# A nanobody against an HPt domain-containing protein

The target is an HPt domain-containing protein from a Bacteroidota bacterium.

Target sequence: MVVDKKKIDALIEELGENSFFELYNIFLEEVSVVVEGMRNGLMDNNIVAFQGWAHRGKTTAGTFGITNLSKQLDYYAHCKPNKINLEKAQKLVEECEKEFILAIDEINDYIRTNIQKY

Starting nanobody and first reference, numbered sequentially: QVQLVESGGGLAKPGGSLRLSCVATGTVRNIAGVGWYRQAPGKDRELVAEIGLRSFTNYADSVKGRFTISRDDAKNAVYLQMSDLKSEDTAVYYCNIKRHPGDPGDVSLYDYWGQGTRVTVSS

All structures and binding outcomes here are computer predictions, not measurements.

## Across the binder's loops

Binder H100 rests on target V33 and W53, while I31 grazes target S32 and E36, and L109 grazes E29 and V33. Does the binder attach better after I31->F + H100->P + L109->P?

Prediction: No, it attaches less well. The variant finds no reliable placement, so contacts cannot explain the loss.

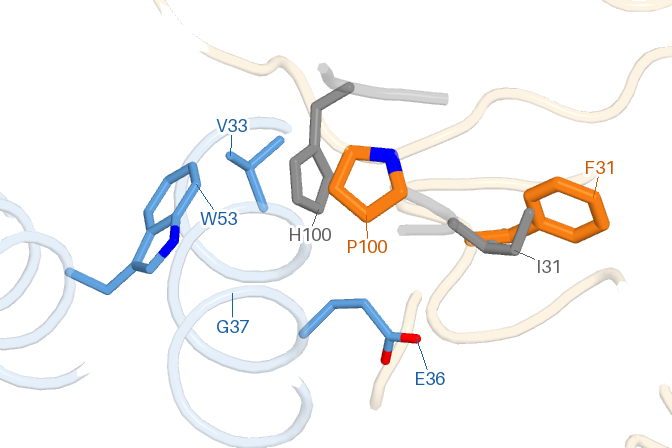
Binder H100->P and I31->F overlaid near target V33, E36 and W53, with old side chains gray, new ones orange and target residues blue. Throughout, dashed lines are the polar contacts of just the one model drawn; the text follows the consensus of the predictions, so the two can differ.

Binder N30 hydrogen-bonds to target N40, F56 lies against L28 and I104, and the D106 backbone bonds to R56. Which way does binding move with N30->G + F56->Y + D106->T?

Prediction: Downward, with no dependable pose. Glycine cannot make a side-chain hydrogen bond, which may contribute.

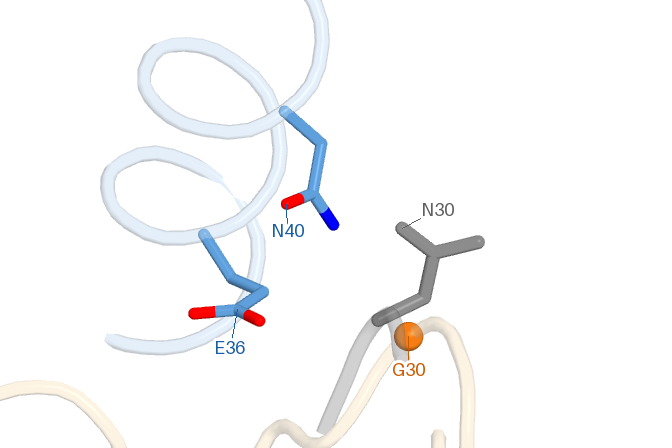
Binder N30->G overlaid near target E36 and N40.

Binder L53 nestles against target V31, V35 and I101. Does L53->G + F56->L + H100->R, which also alters the contacts with target I104 and W53, improve or worsen binding?

Prediction: It worsens it, and the placement is uncertain. Removing leucine's side chain plausibly leaves a hydrophobic patch uncovered.

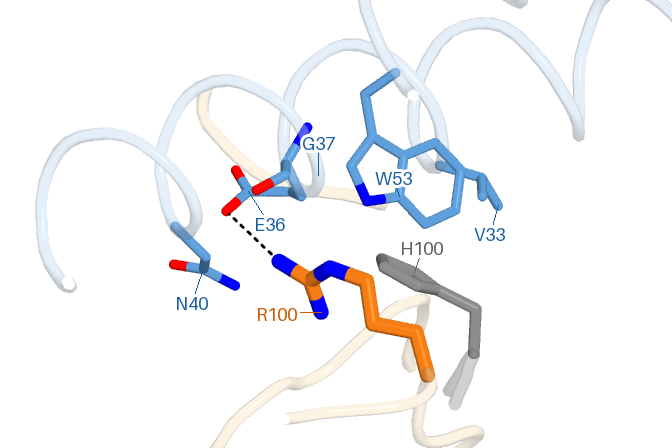
Binder H100->R near target V33, E36 and W53.

Beside L53 on that patch, binder R54 brushes target E97 and I101, while L109 skims E29 and V33. Is the interaction reinforced by L53->Y + R54->L + L109->F?

Prediction: No, it is likely undermined. No clear pose emerges, though tyrosine might crowd the patch and R54->L removes a positive charge near a glutamate.

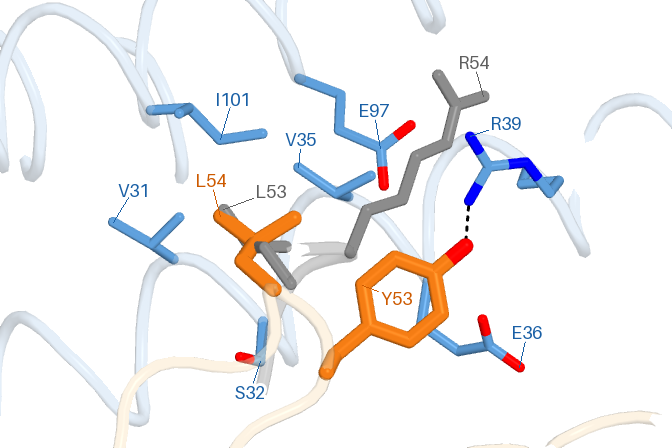
Binder L53->Y and R54->L near target V35, E97 and I101.

## CDR2 and CDR3 along the target's helices

Binder G52 just reaches target S32, and D103 just reaches W53 and R56, near H100. Does G52->A + H100->R + D103->N make the binder attach better?

Prediction: No, less well, and without a trustworthy pose. Both variants with R100 lose ground, but neither tests it alone.

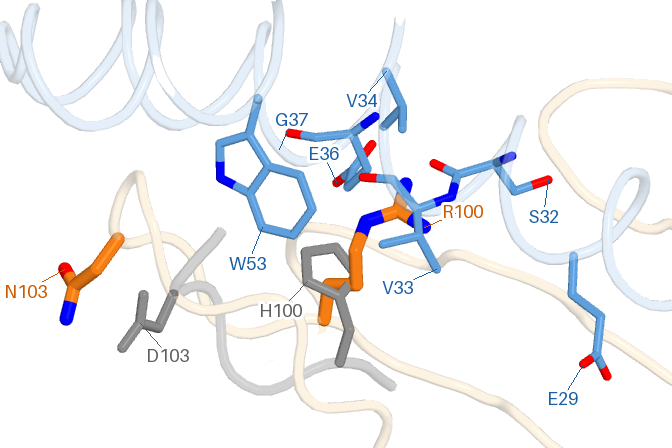
Binder H100->R and D103->N overlaid near target V33, E36 and W53.

Binder H100 still leans on target V33 and W53, and V107 lightly touches R56. Where does binding go with H100->V + V107->D?

Prediction: Downward. With no settled pose to inspect, either substitution could be responsible.

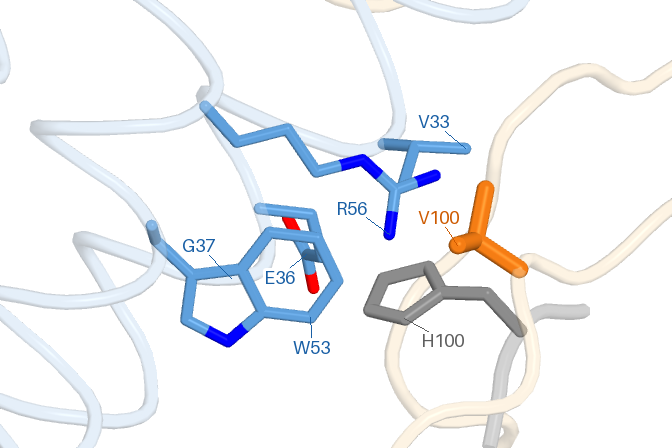
Binder H100->V and V107->D overlaid near target V33, W53 and R56.

Binder G52 sits at the edge of target S32, and F56 covers L28 and I104. Does G52->A + F56->Y help or harm binding?

Prediction: It helps, and this variant becomes the reference. Y56 lies on target I101 and I104 and hydrogen-bonds to N108. A52 still only grazes target S32, but binder A32 now presses on S32 and V33, and the L53 backbone bonds to S32.

Tyrosine probably suits a hydrophobic patch with a polar rim, and alanine may steady the loop. Each appeared earlier in a losing combination, so a group's result does not settle the worth of its members.

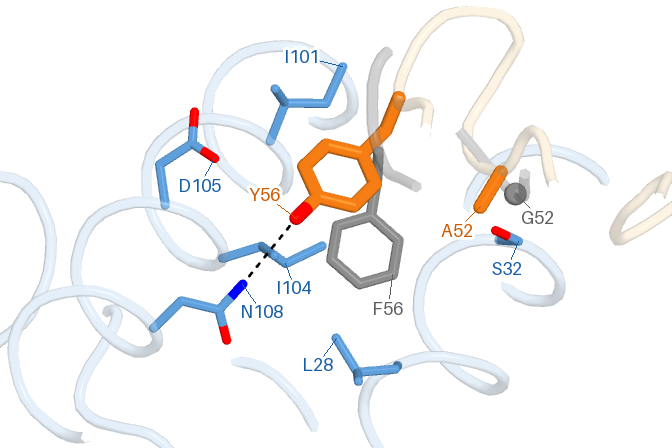
Binder F56->Y and G52->A near target S32, I101, I104 and N108.

## CDR3 and the surface around target W53

In this reference, binder H100 contacts target V33 and W53, L109 rests on E29, and Y110 has no lasting partner. Does H100->P + L109->D + Y110->V reinforce the interaction?

Prediction: No, it is likely left as is, and the reference stays. P100 meets target E36, G37 and W53, D109 loses touch, and V110 brushes V33. Gains, including a salt bridge from binder R54 to target E36, may offset the loss of Y56's contact with target I101 and D106's bond to R56.

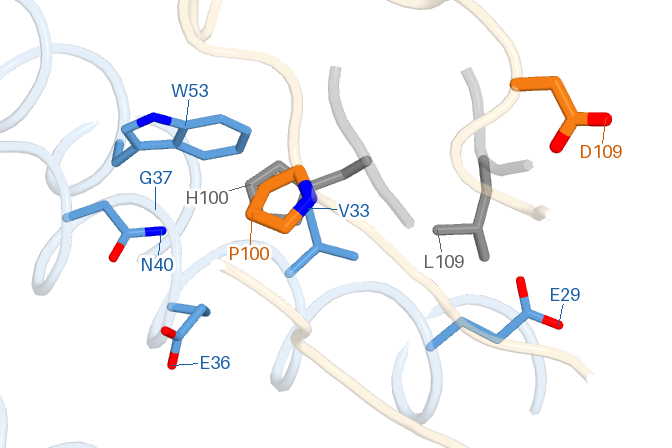
Binder H100->P and L109->D near target E29, E36, G37 and W53.

Binder S55 skims target I101, H100 lies on V33 and W53, and Y110 remains free. Does the binder attach better after S55->T + H100->V + Y110->S?

Prediction: Yes, far better, making this the new reference. V100 fits against target V33, E36 and W53, and binder P101 now also meets W53. T55 still only skims I101, and S110 has no steady contact.

Compact valine may let the loop settle around the tryptophan. Yet it lost ground alongside V107->D in the starting design, so context matters and it cannot take sole credit.

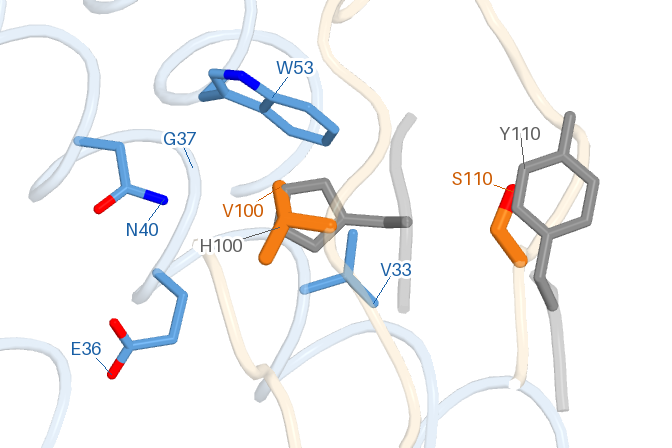
Binder H100->V and Y110->S near target V33, E36 and W53.

## The CDR2 patch and its neighbours

Binder A32 now sits on target S32 and V33, and L109 on E29. Binder R54 forms salt bridges with target E94 and E97, despite lying against positive R39. Which way does A32->F + R54->Y + L109->I move binding?

Prediction: Sharply downward. The binder adopts another pose, with F32 on target L11, L23 and T63, Y54 on E30, R56 and T59, and I109 on E14. Bulk at a snug position and the loss of salt bridges could both disfavor the earlier fit.

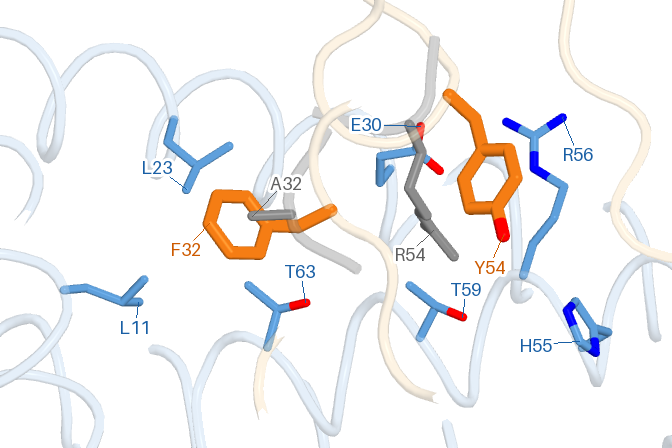
Binder R54->Y and A32->F, with the designs superimposed, near target L11, L23, E30 and R56.

Binder L53 now touches target V31, S32, V35, E97, F100 and I101. Y56 covers target I101 and I104 and hydrogen-bonds to D105, while the D106 backbone holds R56. Does L53->G + Y56->F + D106->P improve or worsen binding?

Prediction: It worsens it greatly. In a changed pose, F56 occupies leucine's former site, G53 grazes target L28 and I104, and P106 grazes Y118. The binder may be shifting to fill the vacated patch.

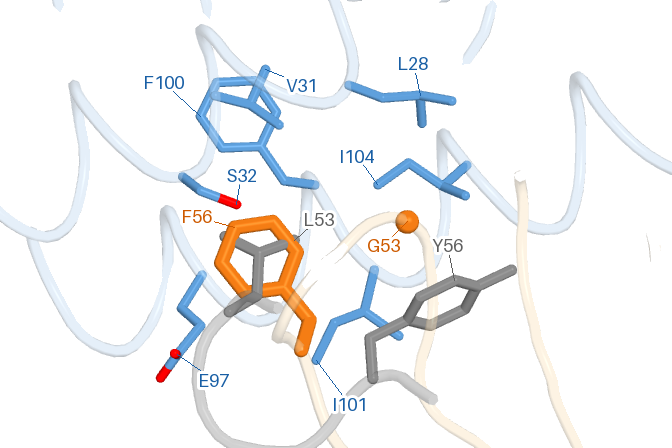
Binder Y56->F and L53->G near target V31, F100, I101 and I104.

Binder L53 fills that patch, P101 rests on target W53, and V107 brushes R56. Is the interaction strengthened by L53->Q + P101->K + V107->L?

Prediction: No, it is likely much weakened, with no credible placement. Polar glutamine and charged lysine may be poor replacements at two largely nonpolar contacts.

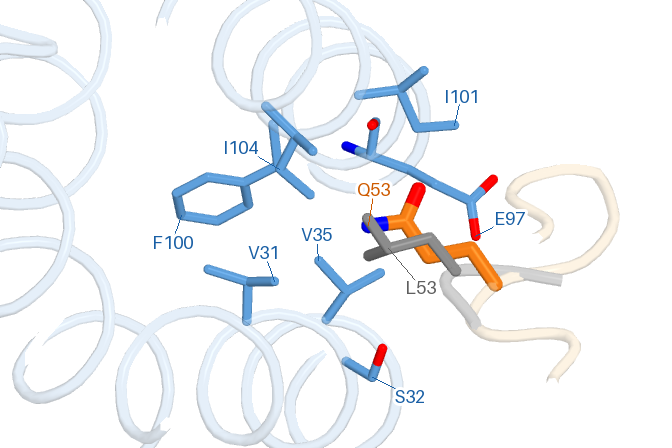
Binder L53->Q overlaid near target V31, V35, F100 and I101.

Binder Y56 spans target I101, I104 and D105, and V100 spans V33, E36 and W53. Does Y56->K + V100->P give better attachment?

Prediction: No, the binder attaches less well. K56 keeps target I101 and gains a salt bridge to D105 but loses I104, while P100 trades V33 for G37. Since proline appeared in a neutral variant, the missing aromatic ring is a reasonable, though unproven, suspect.

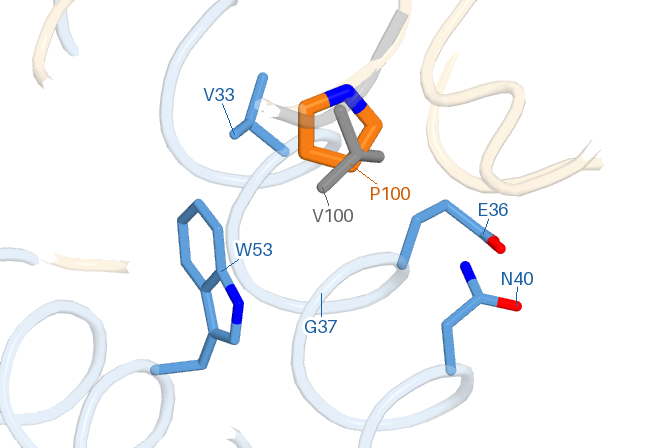
Binder V100->P near target V33, E36, G37 and W53.

Binder K98 forms a salt bridge with target E29, and D103 barely reaches W53. Where does K98->H + D103->Q take binding?

Prediction: Far downward. The pose changes, H98 lands on target H55, and Q103 has no steady partner. Shorter and mostly uncharged, histidine probably cannot sustain the salt bridge.

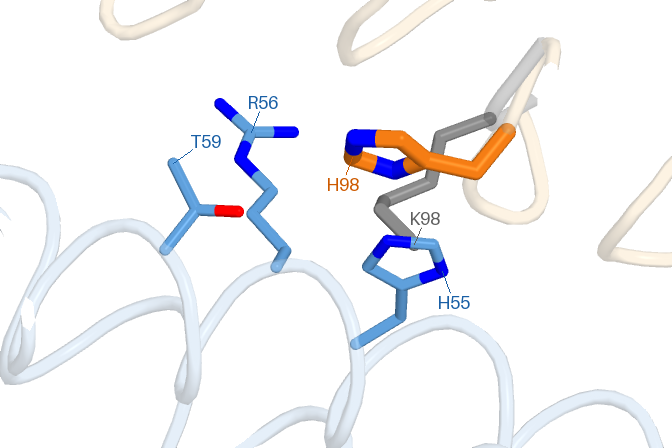
Binder K98->H, with the designs superimposed, near target H55, R56 and T59.

Binder A52 grazes target S32, while L53 and Y56 cover the stretch from V31 and V35 to I104. Does A52->V + L53->G + Y56->I help or harm binding?

Prediction: It harms it badly, leaving no reliable pose. Stripping away both the leucine and the ring likely leaves too little to cover the patch.

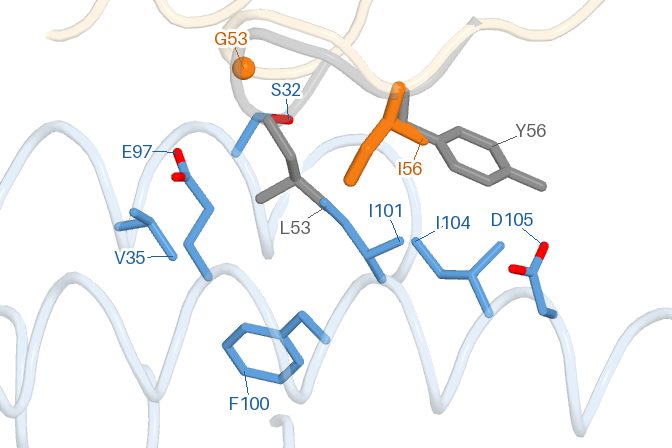
Binder L53->G and Y56->I overlaid near target V35, F100, I101 and I104.

## The whole interface

The best design carries G52->A + S55->T + F56->Y + H100->V + Y110->S. It is predicted to bind far better than the start, with moderate confidence in its interface.

Final sequence: QVQLVESGGGLAKPGGSLRLSCVATGTVRNIAGVGWYRQAPGKDRELVAEIALRTYTNYADSVKGRFTISRDDAKNAVYLQMSDLKSEDTAVYYCNIKRVPGDPGDVSLSDYWGQGTRVTVSS

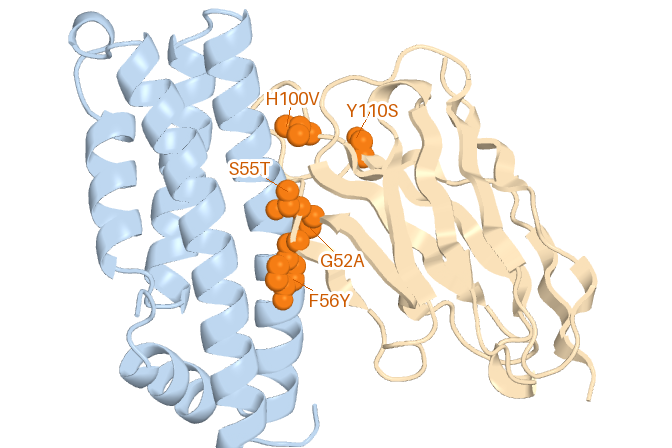
The final complex, with the target pale blue, the binder pale orange and the substituted side chains as orange spheres.

The predictions favor covering two largely hydrophobic areas. On one, binder L53 fills the patch around target V31, V35, F100 and I101, while Y56 lays a ring on I101 and I104 and hydrogen-bonds at the rim. On the other, compact V100, P101 and P104 gather around target W53.

Around these, the favored binder keeps small alanines at 32 and 52, and positive side chains at 29, 54 and 98 facing target D44, E94 with E97, and E29 respectively. Binder N30 hydrogen-bonds to target N40, and the backbones of P104 and D106 bond to R56.

Although substitutions were only tried in groups, the predictions argue against replacing binder L53, adding bulk at 32, removing the ring at 56, putting arginine at 100, or giving up the charges at 54 and 98.